Side-chain replacements in an antibody Fv against a DUF721 domain-containing protein

The surface that this antibody Fv covered on its target, a DUF721 domain-containing protein, was mostly helical, with aliphatic side chains lying among lysines, glutamates and neutral polar residues. All structures and binding effects here were model predictions, and experiments might show otherwise.

Target sequence: MMKRSNDRHMSEAVKEMLRNLGLEQKLLQVKLINSWEKVMGKTVANRTTDLLVSDKKLFVSLSSASLRQELFSVRNEICEKLNQEVGEDVISEVIFR

Starting binder: VH: QVQLQQPGSELVRPGASVKLSCKASGYFVRFYYMHWVKQRPGQGLEWIGNIFFGSGDTNYNEKFKRKATLTVDTSSNTAYMELSSLTSEDSAVYFCTVQAGFYWGQGTSVTVSS VL: DVVMTQTPLSLPVSLGDQASISCRSSQSVVDSNGNTRLHWYLQKPGQSPKLLIYKVSNRDSGVPDRFSGSGSGTDFTLKISRVEAEDLGVYFCSQDLDELGTFGGGTKLEIK

Co-folded model of the target and the binder:
Amino acid sequence: MMKRSNDRHMSEAVKEMLRNLGLEQKLLQVKLINSWEKVMGKTVANRTTDLLVSDKKLFVSLSSASLRQELFSVRNEICEKLNQEVGEDVISEVIFR
Amino acid sequence: QVQLQQPGSELVRPGASVKLSCKASGYFVRFYYMHWVKQRPGQGLEWIGNIFFGSGDTNYNEKFKRKATLTVDTSSNTAYMELSSLTSEDSAVYFCTVQAGFYWGQGTSVTVSS
Amino acid sequence: DVVMTQTPLSLPVSLGDQASISCRSSQSVVDSNGNTRLHWYLQKPGQSPKLLIYKVSNRDSGVPDRFSGSGSGTDFTLKISRVEAEDLGVYFCSQDLDELGTFGGGTKLEIK
């Protein structure tokens, strides 16, 4: 049985390096963006022209003004469900353009 | 998470109609198309059509346009498919699904027999 | 209509084998956003289909990493690196480029 001391497993050292480079954050943002269709459906996804995560905000561009208005009214629930799908608190709000 | 609830089986006579239900739960269901898929025993999957929960707008596979009628009840979040003029060729399992596959109902087995 | 052609129709394997299933579309399934609308499902006996891979290569939540999807143009492949007993069943590819979709004919993964 291996002792747990100051020694790190190679996997732990790699994870720390990725965090130092911000790569884990970027991977989580990609996972969140890739979850958009699963959470919101194909219809919303097809009318989505851009998704961008910046400063813990998800910026959503839509091709339909009526859809944008409707999604704005549930933007907090969208934020919650996207974070739930990723399993981490990746974003704090959803911004519609 | 979305859940889709379908009755397990329906036994119907030739020439009759049957109305199958699919009750959806989930916060964003009004933004989804509900899709209906047919599977005869030992055979593949045939896409029948879909309906938008938010508006009732439909799209049909031409093969099923005279066979199936899709409706929704927004107050109960339930989609319906009515199959008319039933024959033995309509004996199958009928699935509902959102987005053609992230979430599936368990299917309703329709048996057309005398 | 976009015709989806799967090969083989039946794939006998031993547990632990690698399995490879091919799907070919009759035309491009790339949408106006640049997404390739090609998906893979597993249907076990007596169950509804379950999504494995969406948009060519994205595993759905809870799908083991022994499943991988690849392909481009009109030719797509699902690979299972080490077949387990719970992987047995019928695999379908599908496309949903337009409002309506189509399914491939299925590939039955079964024990030799």

Binder residues carry H: for the heavy chain or L: for the light chain, and target residues have no prefix. Numbering runs sequentially along each chain and follows no antibody scheme. Each round made a replacement in the current lead, the best design up to that point.

The first round introduced L:R37V in CDR-L1, and predicted affinity for the target fell. The arginine had formed a salt bridge with E37 and rested against K42, despite their shared positive charge. Valine has neither the charge nor the reach for that bridge, which probably mattered more than any relief from repulsion. The variant could not be placed reliably, and the starting design remained the current lead.

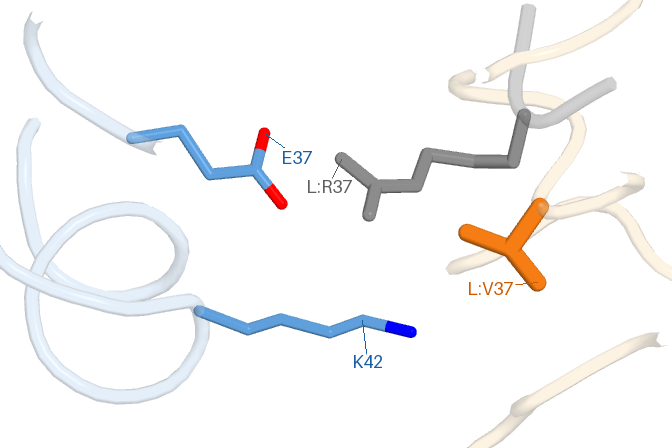
L:R37V beside target E37 and K42, with the old side chain in gray, the new one in orange and target residues in blue. Throughout, dashed lines are the polar contacts of just the one model drawn; the text counts only contacts that most of the models share.

What H:F31R produced in CDR-H1 was far weaker predicted binding. The phenylalanine had nestled among M40, V44, L67, E70 and L71, a largely nonpolar patch. Burying a charged group there would plausibly be costly even with E70 nearby, although the arginine's own contacts were uncertain. The phenylalanine stayed.

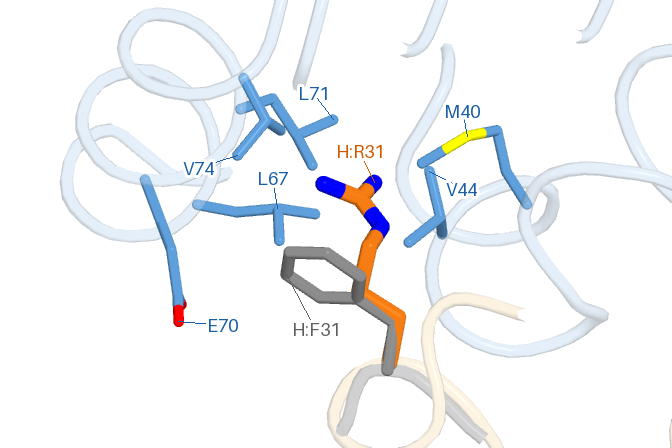
H:F31R laid onto the earlier design's pose, with target M40, V44, L67, E70, L71 and V74.

Carrying H:Y27K, also in CDR-H1, the binder was predicted to bind far worse than the current lead. The tyrosine had lain against V74 and E77. Lysine might seem a natural partner for that glutamate, but no dependable bound structure emerged to support the pairing. The broad face of the ring apparently suited this surface better than a flexible, charged chain, and tyrosine was retained.

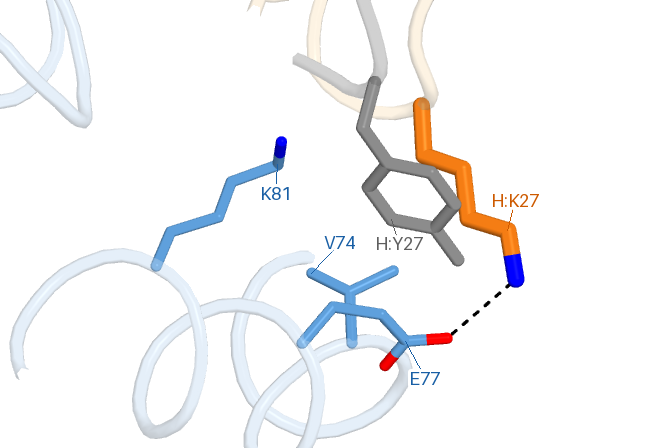
H:Y27K with target V74, E77 and K81.

H:Y33Q, further along CDR-H1, made for a better predicted binder. The tyrosine had only grazed T43, whereas glutamine formed a hydrogen bond with it. A flexible amide can donate or accept such bonds, and it seems to have fitted this polar spot better than a bulky ring did. The variant became the current lead.

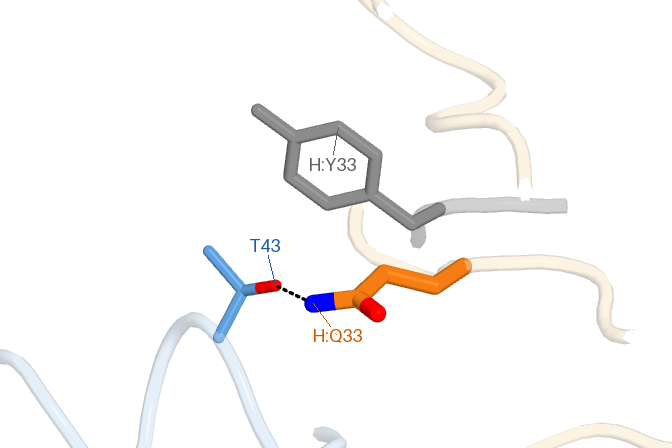
H:Y33Q with target T43.

L:N58I in CDR-L2 rendered the binder more potent than the current lead in modelled binding. Asparagine had made only glancing contact with N34, while isoleucine settled against it, suggesting that even a polar target residue can offer useful packing surface. Elsewhere, L:N33 gained a hydrogen bond to the backbone of N46, and L:K55 lost its salt bridge with E37, so the effect may not have been purely local. L:N58I was carried forward alongside H:Y33Q.

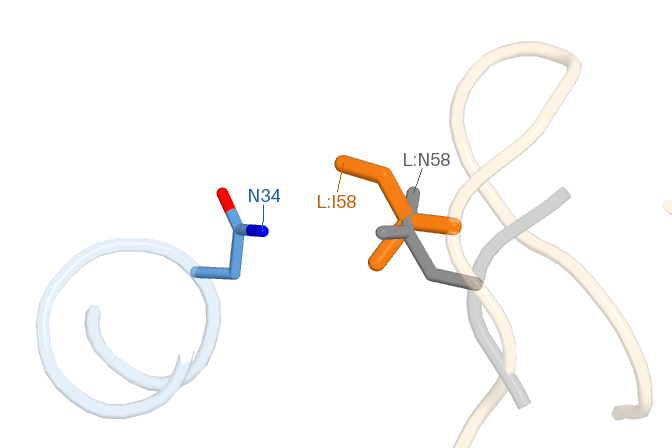
L:N58I with target N34.

With H:F28I introduced in CDR-H1, computed affinity fell. Phenylalanine had spanned V39, M40, V74, E77, I78 and K81, and isoleucine no longer reached I78 or K81. Hydrophobicity alone was apparently insufficient without the length of the ring. The bond from L:N33 to N46 also disappeared, as did a close approach between the like charges of L:D96 and E37. The replacement was dropped.

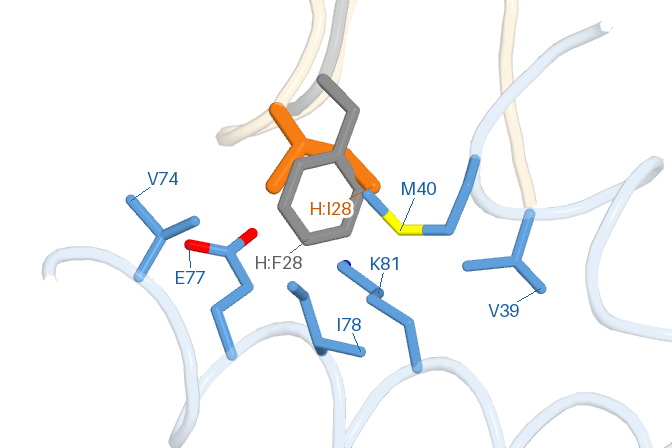
H:F28I with target V39, M40, V74, E77, I78 and K81.

What H:F52L produced in CDR-H2 was essentially unaltered predicted binding. The ring had leaned on T43, and the smaller leucine scarcely met it. That contact therefore seemed to contribute little, a reminder that touching the target does not make a residue important. The current lead kept its phenylalanine.

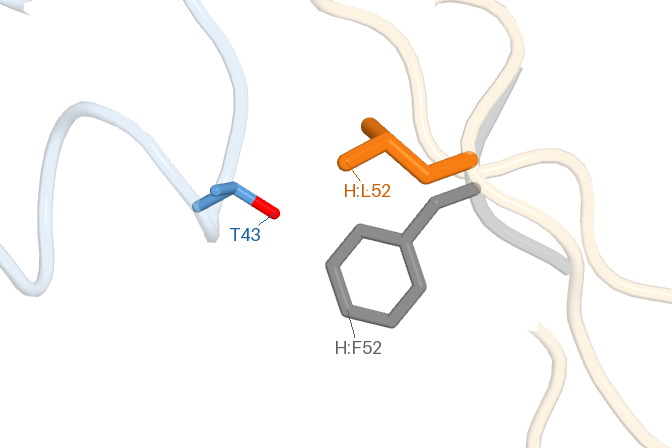
H:F52L with target T43.

Carrying H:F31G, the binder was expected to bind far worse than the current lead. At this stage the ring contacted V44, L67, E70 and L71. Glycine offers no side chain to cover that patch and also makes a loop more flexible. Either could have contributed, but the bound arrangement was too uncertain to tell. The variant was set aside.

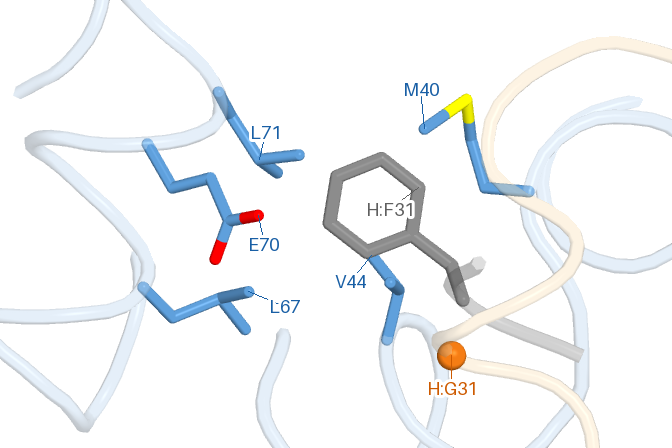
H:F31G superimposed on the earlier design's pose, with target M40, V44, L67, E70 and L71.

At the same position, H:F31H made for a far worse predicted binder, again without a trustworthy placement. Histidine keeps an aromatic ring, but a smaller and more polar one, probably a poor match for V44, L67 and L71. Together with arginine and glycine, it suggested that the site needed both bulk and nonpolar character. H:F31 was preserved.

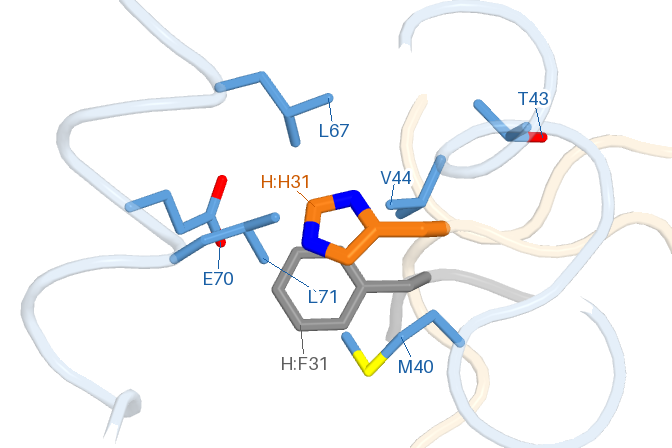
H:F31H laid onto the earlier design's pose, with target M40, T43, V44, L67, E70 and L71.

H:Q33D left the binder less potent than the current lead in modelled binding. Aspartate hydrogen-bonded to T43 just as glutamine had, so that contact did not explain the difference. Meanwhile H:Y27 traded V74 for K81, and L:N33 lost its bond to N46. The cost of stripping water from a carboxylate was one possible cause, and these shifts were another. Glutamine stayed.

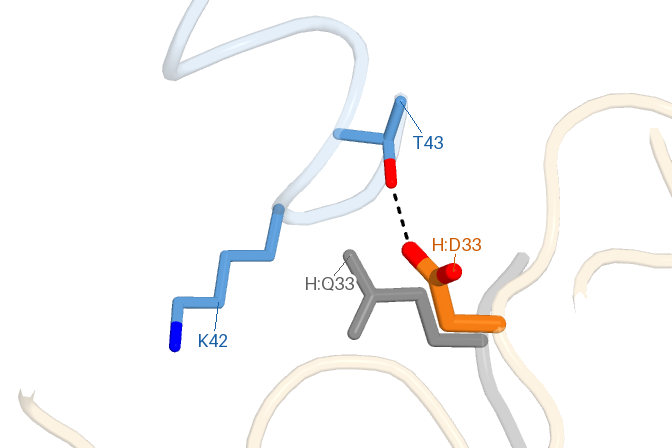
H:Q33D with target K42 and T43.

When H:F28Y was introduced, predicted affinity declined. Tyrosine adds only a hydroxyl, yet it retained just V74 from the phenylalanine's broad footprint, and the bond from L:N33 to N46 was lost too. The hydroxyl was probably hard to accommodate near V39, M40 and I78. Like isoleucine, tyrosine covered less of the site than phenylalanine, and it was not adopted.

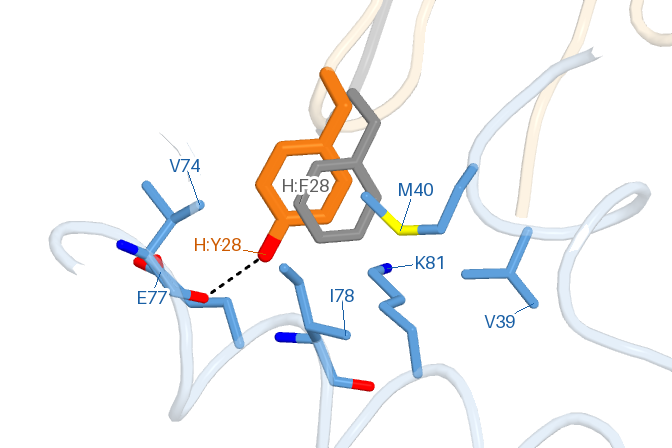
H:F28Y with target V39, M40, V74, E77, I78 and K81.

What L:E99D produced in CDR-L3 was far tighter predicted binding. Glutamate had made no lasting contact with the target, whereas aspartate, one methylene shorter, formed a salt bridge with K42. With the charge unchanged, the difference presumably lay in where the carboxylate sat.

The heavy chain adjusted as well. The backbone of H:F31 gained hydrogen bonds to the backbones of K42 and T43, and to the T43 side chain. H:F28 let go of V74, L:N33 lost its bond to N46, and H:Q33 gave up its bond to T43 and now lay against K42. The gain may thus have reflected this whole rearrangement as well as the salt bridge. The variant became the current lead.

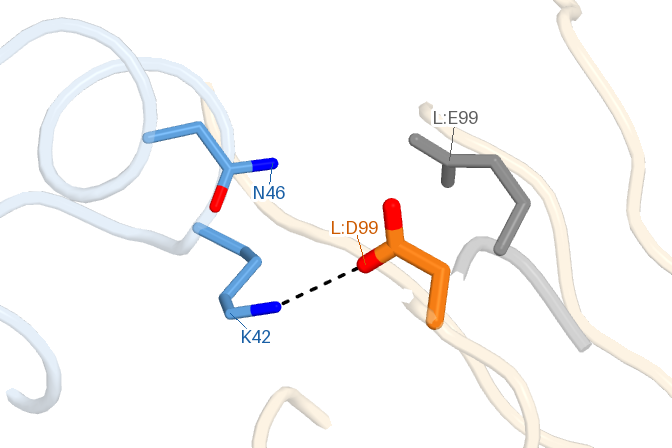
L:E99D with target K42 and N46.

Carrying L:I58H, the binder was computed to bind far worse than the current lead. Histidine kept the packing against N34 and added a hydrogen bond to it. In addition, H:F28 regained V74, L:Y54 bonded to the N34 backbone, and L:K55 recovered its bridge with E37. However, H:F31 lost its backbone pairing with K42 and T43 and its packing against T43, which may have outweighed all those gains. Isoleucine was kept.

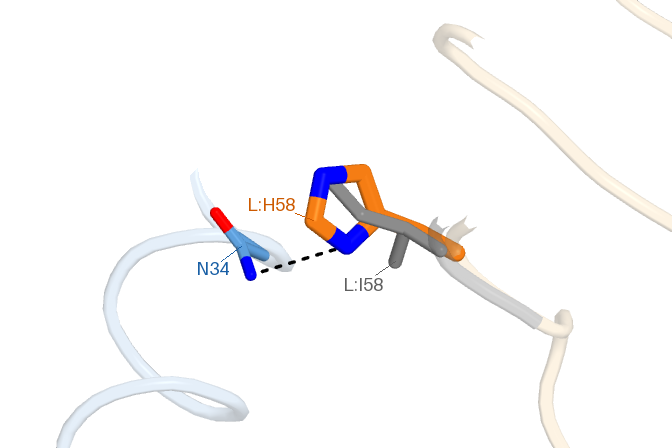
L:I58H with target N34.

H:Q33D, tried again with L:D99 now present, made for a far worse predicted binder. Where glutamine had rested against K42, aspartate hydrogen-bonded to the backbones of K42 and T43 and to the T43 side chain, and packed against T43. H:F31 lost its own backbone bonds to those residues, as though aspartate had competed for them. New contacts from H:F28 to V74, H:F31 to M40 and the L:D96 backbone to K42 evidently did not compensate. The penalty was larger than before, perhaps because there was now a backbone pairing to disrupt, and the current lead stood.

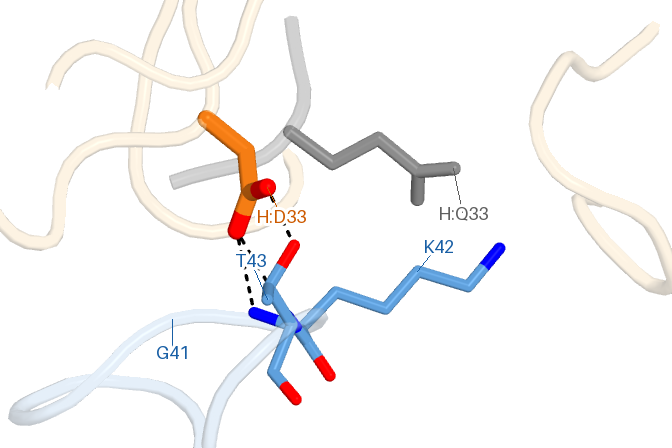
H:Q33D with target G41, K42 and T43.

L:Y54Q, in the light-chain framework, rendered the binder far less potent in modelled binding. Tyrosine had both hydrogen-bonded to E37 and lain against it, while glutamine bonded to the N34 backbone instead. H:F28 picked up V74, H:F31 met M40 and L:R37 leaned on K42, but the backbone bonds from H:F31 to K42 and T43 vanished. The tyrosine may therefore have helped position the whole Fv, and it was retained.

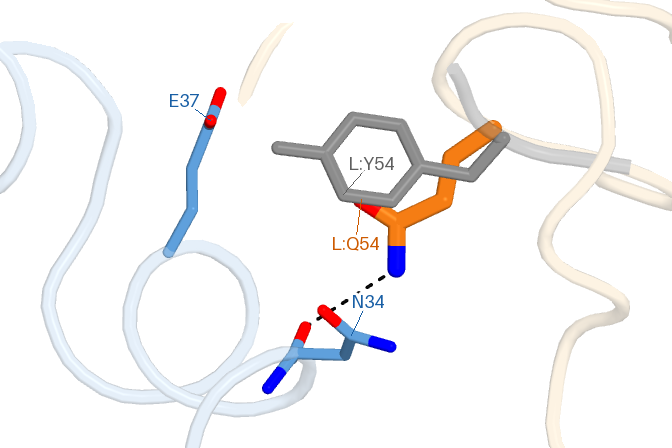
L:Y54Q with target N34 and E37.

The best design overall carried H:Y33Q, L:N58I and L:E99D. It was predicted to bind far better than the starting design, and its interface was modelled with confidence.

Final binder: VH: QVQLQQPGSELVRPGASVKLSCKASGYFVRFYQMHWVKQRPGQGLEWIGNIFFGSGDTNYNEKFKRKATLTVDTSSNTAYMELSSLTSEDSAVYFCTVQAGFYWGQGTSVTVSS VL: DVVMTQTPLSLPVSLGDQASISCRSSQSVVDSNGNTRLHWYLQKPGQSPKLLIYKVSIRDSGVPDRFSGSGSGTDFTLKISRVEAEDLGVYFCSQDLDDLGTFGGGTKLEIK

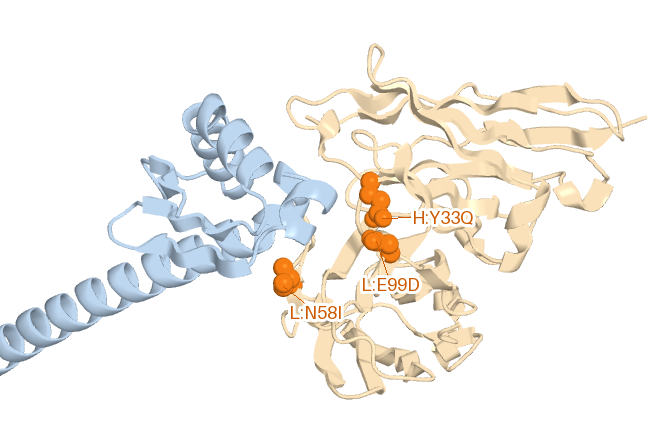
The whole final complex, with the target in pale blue, the binder in pale orange and the side chains that differ from the start as orange spheres.

Against this target, the predictions favored aromatic side chains in CDR-H1: H:F31 on V44, L67 and L71, H:F28 across V39, M40 and I78, and H:Y27 along E77 and K81. Around K42 and T43, they favored a short acid at L:99, a neutral glutamine at H:33 and an undisturbed pairing with the H:F31 backbone. The light chain did best with isoleucine at L:58 against N34, and with L:R37 and L:Y54 engaging E37, while H:52 tolerated leucine.

The predictions argued against charge, polarity or lost bulk at H:31, a shorter or hydroxylated side chain at H:28, lysine at H:27, aspartate at H:33, histidine at L:58, and removing the arginine or tyrosine that held E37. New local hydrogen bonds were consistently a poor trade in the models when they came with the loss of the H:F31 backbone pairing.